# Side-chain swaps in a minibinder against a Maritalea protein

The target is a putative DNA-binding ribbon-helix-helix protein from Maritalea.

Target sequence: MMDNENLTRHGVIDFDHLHAELEQEFHAIANGDTRKGIRLEKVFWRSIEMLAAEKGMKPNEFVRELVAESQRINGNTASVVRTFVTSTLRNELEALRANGTETIKRIQKAPVPSFAIDRQKRLKQVNHEFLHVVRVLTGQMTMQVDAERIQLILETPIEELFAKLETQESSVDCGYLLRVGEQQRRGQARVICLPVFPEHCLIGFIKS

Starting binder: SEREEELEEALEELEEKVEEKKASSGSGSSISLEISYSKDDSGRIFVHLELTADNDEDFDDILQELIIILFNFGN

Computed backbone of the complex, before any changes:
Amino acid sequence: MMDNENLTRHGVIDFDHLHAELEQEFHAIANGDTRKGIRLEKVFWRSIEMLAAEKGMKPNEFVRELVAESQRINGNTASVVRTFVTSTLRNELEALRANGTETIKRIQKAPVPSFAIDRQKRLKQVNHEFLHVVRVLTGQMTMQVDAERIQLILETPIEELFAKLETQESSVDCGYLLRVGEQQRRGQARVICLPVFPEHCLIGFIKS
Amino acid sequence: SEREEELEEALEELEEKVEEKKASSGSGSSISLEISYSKDDSGRIFVHLELTADNDEDFDDILQELIIILFNFGN
């Protein structure tokens, strides 16, 4: 297992889960009058359980179909299973990414000023009503502004908001500050967590 | 700095988008985005912006992208 301290400073890749997932498991699967033994890392058996449930199948039924397919193509059974599980999970992640992007864009339909912000405080989306707030705040479409004074700040720390929303609360009220140069607007927003892939997003609805 | 370069690149891309939208207009486009930068003696970056359009849809399309770029720099 790699030392976590090397990752915490600015880590891109986290290996903490790896050791537990590498454990080998052996399963014997009925295949007609014979039994097929398959040894896979634990992660694949856990993934099979999940994928089978998604299809409304028992895990053994799911695996039997994979075994049959490996025999049909004269392939190595473990390799076929690993490849199928991996490629299927990848395709589902790609679909989740696409759905997440579309879901965030749906704030365009909200009848109140709305914004989407990620865990790094990056603004991902705003809606038409939010644009109206900015236009009213600036007073005109020509401006010269200190670039550091163009800010949307949530007055509750963002990690605290995520912690509350990811546990059991459906929404949290939070103060906000919207600043453009010397002009500012302060008020209350209702914030929800949108559990999109790859990273959860906060949606803020300005109440005042 | 890297933040400043990212801001400039994002705004240049938006200016190119505006020019494309302007060029594709059948009636001689009225959408215009002008951006310039200045830096004072203390190193503060001032952005001068002028966005005009003859319809609200085009205006809001570009304003939305502009706001996202600017707030991501300022935050």

All structures and changes in binding described here are computed predictions, unconfirmed by measurement.

## I68F and F71S

The binder with I68F and F71S is predicted to fall far short of the starting design. Both positions lie on the binder's second helix, where Ile68 rests against target Leu123 and Phe71 fills a largely hydrophobic patch including target Leu123, Val134, Ile150, Leu152 and Leu178. The variant has no reliable docked arrangement. Small, polar serine would probably leave that patch uncovered, though either swap could contribute.

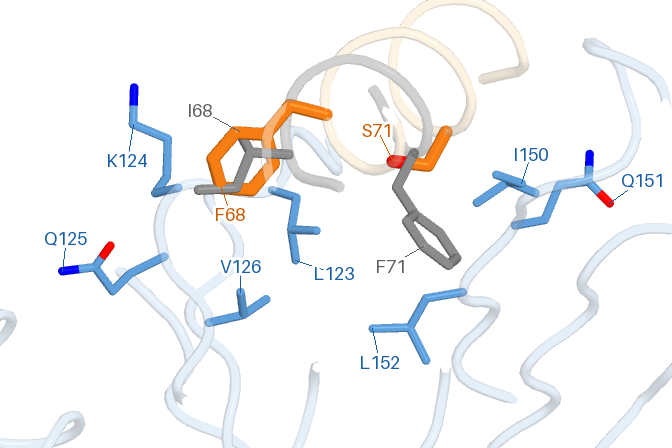
I68F and F71S near target Leu123, Ile150 and Leu152, with old side chains gray, new ones orange and target residues blue. Only one of the repeated predictions is pictured each time, with dashes for its possible hydrogen bonds; the text goes by what most predictions agree on, which may be fewer bonds.

## H48V and I68K

With H48V and I68K, computed binding is weaker than the starting design's. On the binder's second strand, valine touches target Gln144 just as histidine does. Binder Lys68 keeps the contact with target Leu123, adding packing and a hydrogen bond to the backbone at target Lys124, while binder Ile45 stops packing against target Ala147. An extra hydrogen bond does not guarantee a gain.

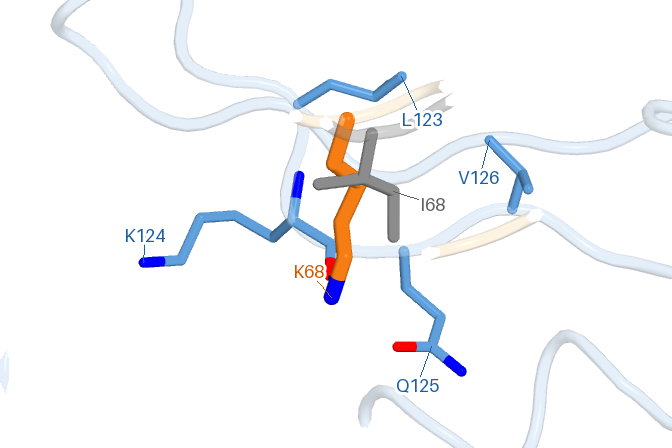
I68K beside target Leu123, Lys124, Gln125 and Val126.

## R3F and V47A

This variant's affinity is estimated to be lower than the starting design's. Phenylalanine cannot replace the salt bridge from Arg3, on the binder's first helix, to target Glu148. The backbone hydrogen bond at binder position 47 also moves from target Val145 to Ala147, and binder Leu49 now pairs with Val145. The strand appears to slip along its partner, which may add to the cost.

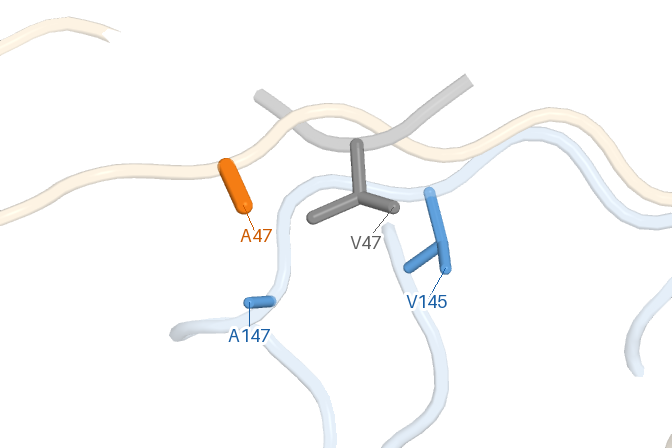
V47A with target Val145 and Ala147.

## D60N and I68W

The binder carrying D60N and I68W is expected to underperform the starting design badly. Asp60, on the binder's second helix, hydrogen-bonds to target His128 and touches Leu131. Asparagine removes its charge, while tryptophan brings much more bulk to the spot beside target Leu123. No dependable complex emerges, so the effects cannot be separated.

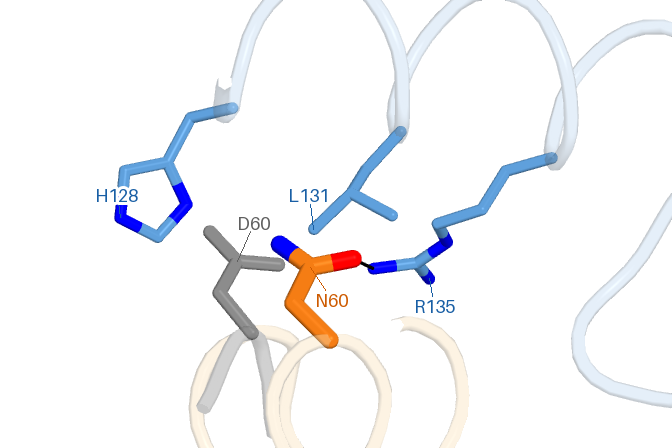
D60N near target His128, Leu131 and Arg135.

## F46Y and F71W

For F46Y with F71W, modelled binding is weaker than at the start. Binder Phe46 lies along target Gln144, Val145 and Asp146, but tyrosine makes no lasting contact. Binder Trp71 reaches only Leu123 and Leu152 of the target's hydrophobic patch, suggesting that a bigger ring fits less well. Binder Asp56 gains a salt bridge to target Arg135, but the bridge from binder Arg3 and some strand contacts disappear.

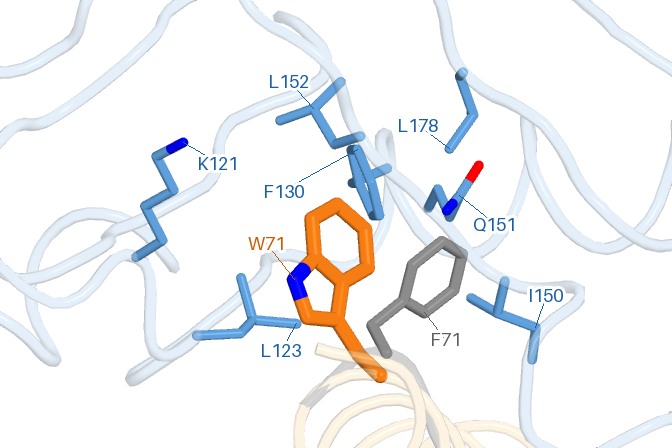
F71W among target Leu123, Ile150, Leu152 and Leu178.

## R44F and F71Y

Estimated affinity with R44F and F71Y is far below the starting design's. Arg44, on the binder's second strand, only grazes target Asp146, whereas binder Phe71 is extensively engaged. The variant cannot be placed with confidence. Tyrosine's hydroxyl may be unwelcome among nonpolar side chains, although losing a positive charge near the target's aspartate could matter too.

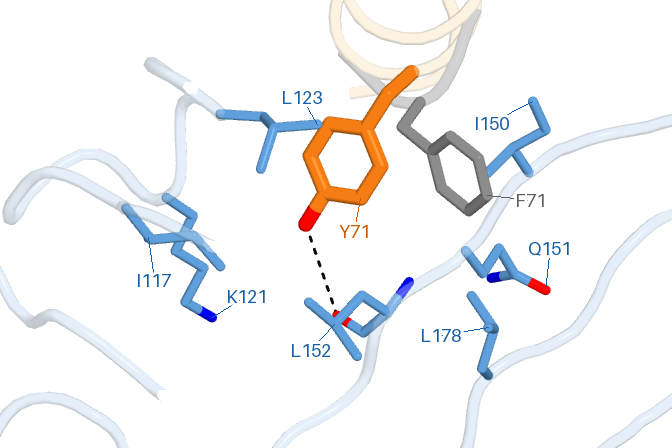
F71Y near target Leu123, Ile150, Leu152 and Leu178.

## Y37I and L49I

The binder with Y37I and L49I is predicted to outbind the starting design. Position 37, on the binder's first strand, makes no persistent target contact with either side chain. Binder Leu49 packs against target Met143 and shares a backbone hydrogen bond with it, whereas Ile49 packs against Met141 instead. Binder Ile67 loses contact with target Leu131.

These contacts do not explain the gain, though isoleucine's branched shape generally suits strands and might steady the binder. Both swaps carry forward into the best design so far.

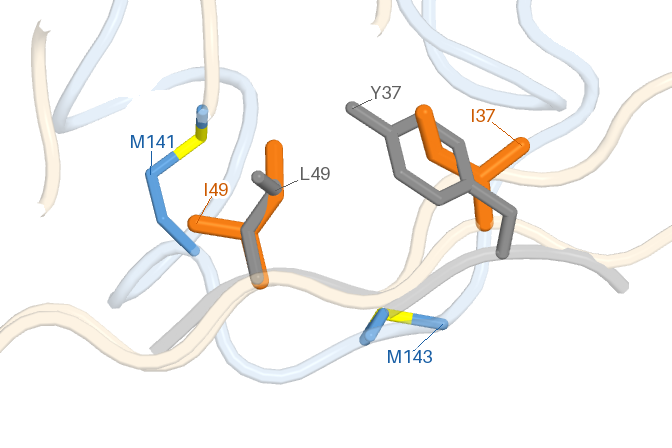
L49I and Y37I, shown with target Met141 and Met143.

## H48V and N72F

When H48V is paired with N72F, computed binding is weaker than that of the best design so far. Binder Val48 firms up a faint contact with target Gln144. Asn72, on the binder's second helix, touches target Arg122 and Leu123 and hydrogen-bonds to the latter's backbone, but phenylalanine keeps only the Arg122 contact. Binder Arg3 and Phe73 also release target Glu148. Losing these polar interactions plausibly outweighs any added packing.

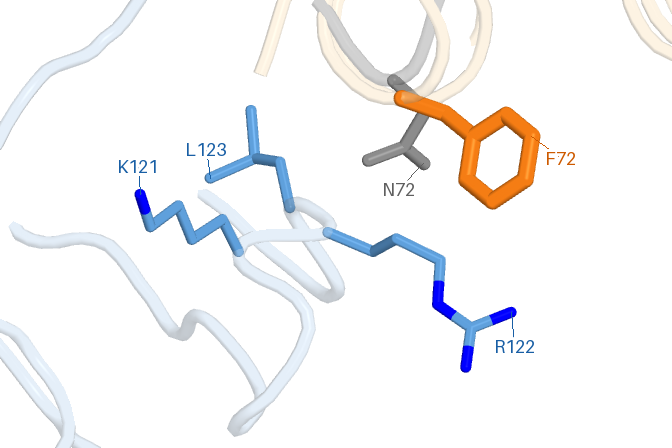
N72F beside target Lys121, Arg122 and Leu123.

## L63A and F71N

This variant's estimated affinity is much lower than that of the best design so far. Leu63, on the binder's second helix, contacts target Leu131, Arg135 and Met141, and alanine shortens its reach. Asparagine at binder position 71 offers an amide to the hydrophobic patch. No credible complex results, and the repeated setbacks at 71 make that swap the likelier cause.

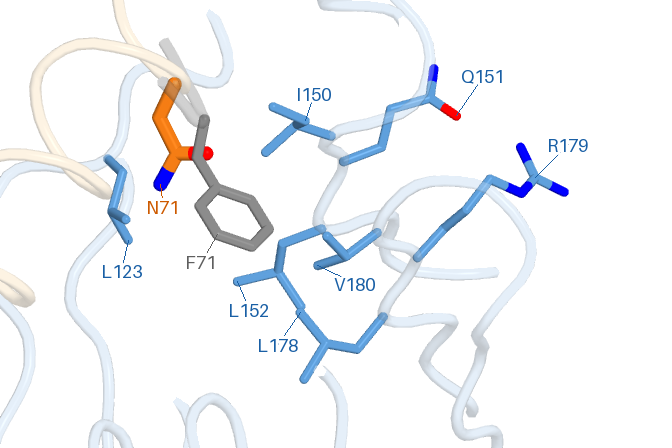
F71N laid onto the earlier design's pose, near target Leu123, Ile150, Leu152 and Leu178.

## H48D and L63G

The binder with H48D and L63G is expected to outperform the best design so far. Binder Asp48 packs against target Gln144, which histidine only brushes. Binder Gly63 gives up leucine's packing and merely skims target Leu131.

Its neighbours adjust: binder Phe59 gains contact with target Leu131, and binder Asp60 packs against target His128 while losing a salt bridge to Arg135. Binder Gln64 trades hydrogen bonds with target Gln125 and Val126 for one with Gln108. Removing bulk may let the helix settle differently, but neither swap is tested alone. Both are kept, making this the best design so far.

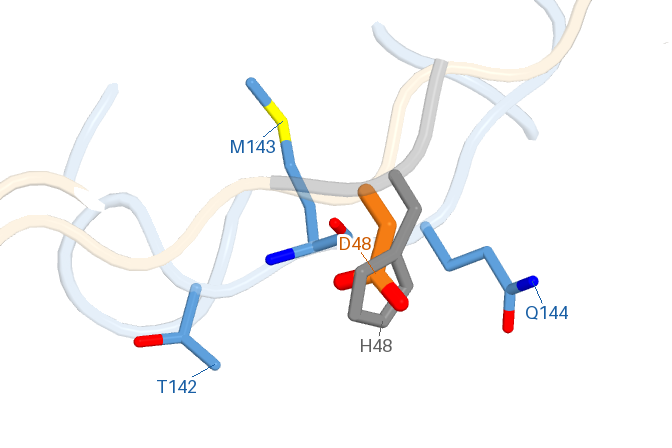
H48D alongside target Thr142, Met143 and Gln144.

## F71M and N72E

With F71M and N72E, modelled binding is far weaker than that of the best design so far. Methionine is hydrophobic but lacks the flat, rigid ring that binder Phe71 presents to the target's patch. Glutamate cannot donate a hydrogen bond as binder Asn72 can, which may matter at the backbone of target Leu123. The variant finds no trustworthy placement.

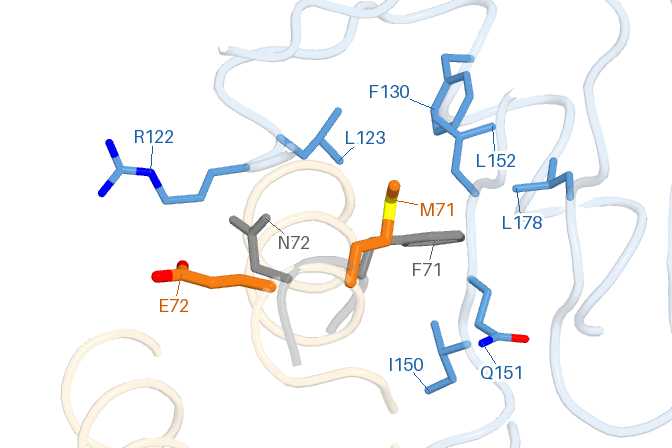
F71M and N72E laid onto the earlier design's pose, near target Arg122, Leu123, Ile150 and Leu152.

## Q64K and L70M

Affinity with Q64K and L70M is estimated to be far below that of the best design so far. On the binder's second helix, Gln64 hydrogen-bonds to target Gln108 and contacts Val126, Asn127 and Leu131, while Leu70 leans on target Ile150. Docking becomes uncertain after the swaps. Lysine's charge may be poorly accommodated, or flexible methionine may pack less securely.

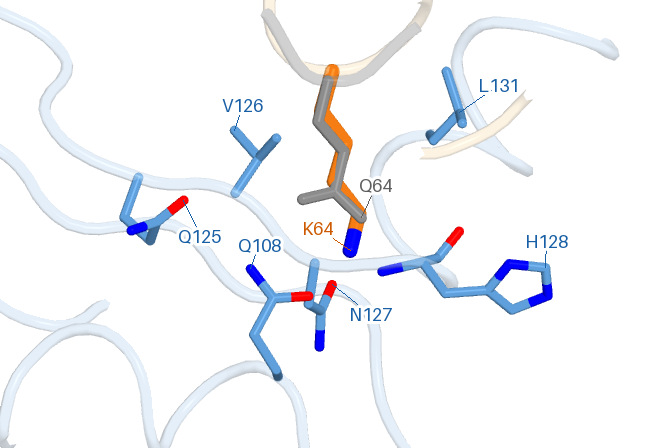
Q64K laid onto the earlier design's pose, near target Gln108, Val126, Asn127 and Leu131.

## F46L and I67T

The binder with F46L and I67T is predicted to trail the best design so far by a wide margin. Leucine removes the ring that binder Phe46 lays against target Val145 and Asp146. Ile67, on the binder's second helix, nestles among target Val126, Phe130, Leu131 and Val134, nonpolar surroundings that probably suit the smaller, polar threonine poorly. No convincing complex remains to tell the effects apart.

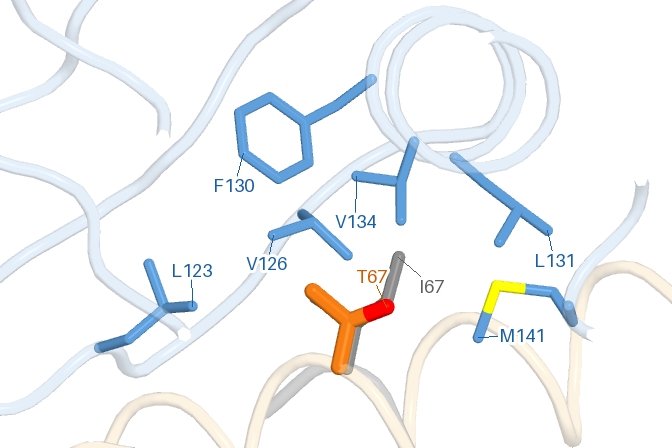
I67T laid onto the earlier design's pose, among target Val126, Phe130, Leu131 and Val134.

## V47Q and L51Y

For V47Q with L51Y, computed binding is much weaker than that of the best design so far. On the binder's second strand, Val47 and Leu51 form backbone hydrogen bonds with target Val145 and Met141, respectively. The new residues could in principle do the same, yet the variant docks unreliably. Their larger, more polar side chains may disturb the packing that positions the strand.

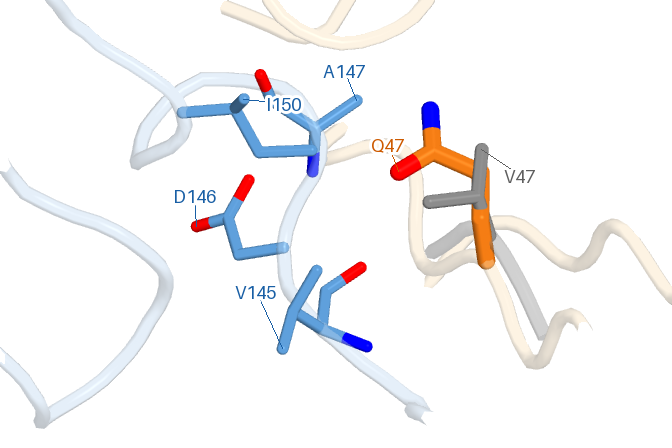
V47Q laid onto the earlier design's pose, near target Val145, Asp146, Ala147 and Ile150.

## I67M and I68M

This variant's affinity is estimated to be far lower than that of the best design so far. Binder Ile67 sits in its nonpolar cluster, and Ile68 touches target Leu123 and Gln125. With methionines the binder docks differently: Met67 meets target Phe26, and Met68 has no stable partner. Isoleucine's compact shape may be what holds the helix in place.

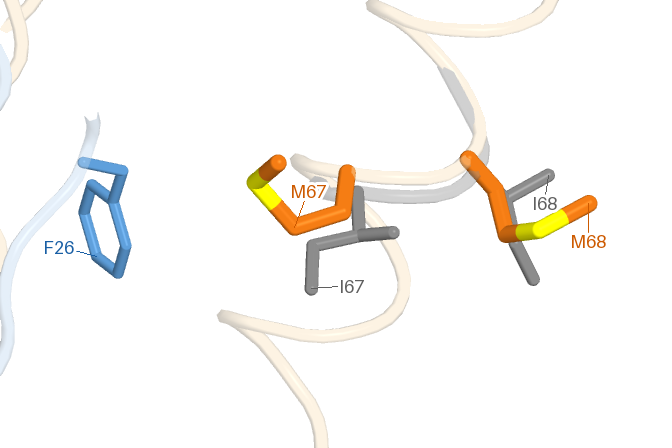
I67M and I68M with target Phe26, the old binder laid onto the new pose.

## What the target wants from a binder

The overall best design carries Y37I, H48D, L49I and L63G, and is predicted to bind far better than the start, with a confidently modelled interface.

Final binder: SEREEELEEALEELEEKVEEKKASSGSGSSISLEISISKDDSGRIFVDIELTADNDEDFDDIGQELIIILFNFGN

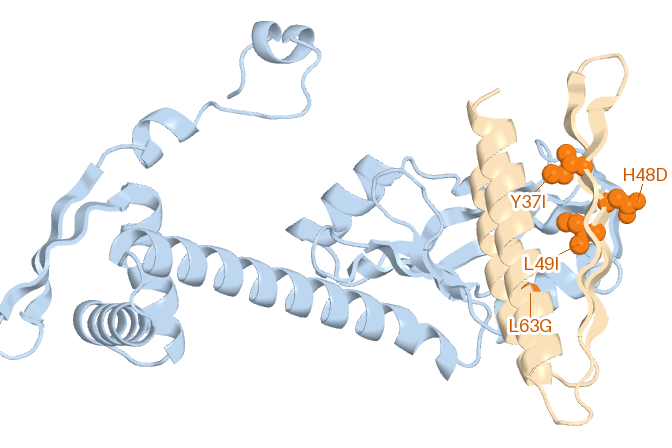
The final complex, with the target pale blue, the binder pale orange and side chains that differ from the start as orange spheres.

The predictions favor a helix that covers the target's hydrophobic surface with closely fitting side chains. Binder Phe71 appears central, and every variant replacing it fares worse, whether the substitute is polar, flexible or a larger aromatic. Binder Ile67, Ile68 and Leu70 supply the surrounding aliphatic packing, while position 63 can do without a side chain.

They also favor a strand paired with target Met141 through Ala147. Binder Ile45, Val47, Ile49 and Leu51, all aliphatic, make the backbone hydrogen bonds in the final design. Binder Phe46 lies against target Val145 and Asp146, and binder Asp48 against target Gln144.

Polar partners complete the modelled interface: binder Arg3 with target Glu148, binder Asp60 with target His128, binder Gln64 with target Gln108, and binder Asn72 and Asn75 with the backbones of target Leu123 and Leu152.

The predictions argue against putting polar or oversized groups into the hydrophobic contacts, shifting the strand pairing, or trading polar partners for bulk. Because every variant combines two swaps, each preference for a single position remains an inference.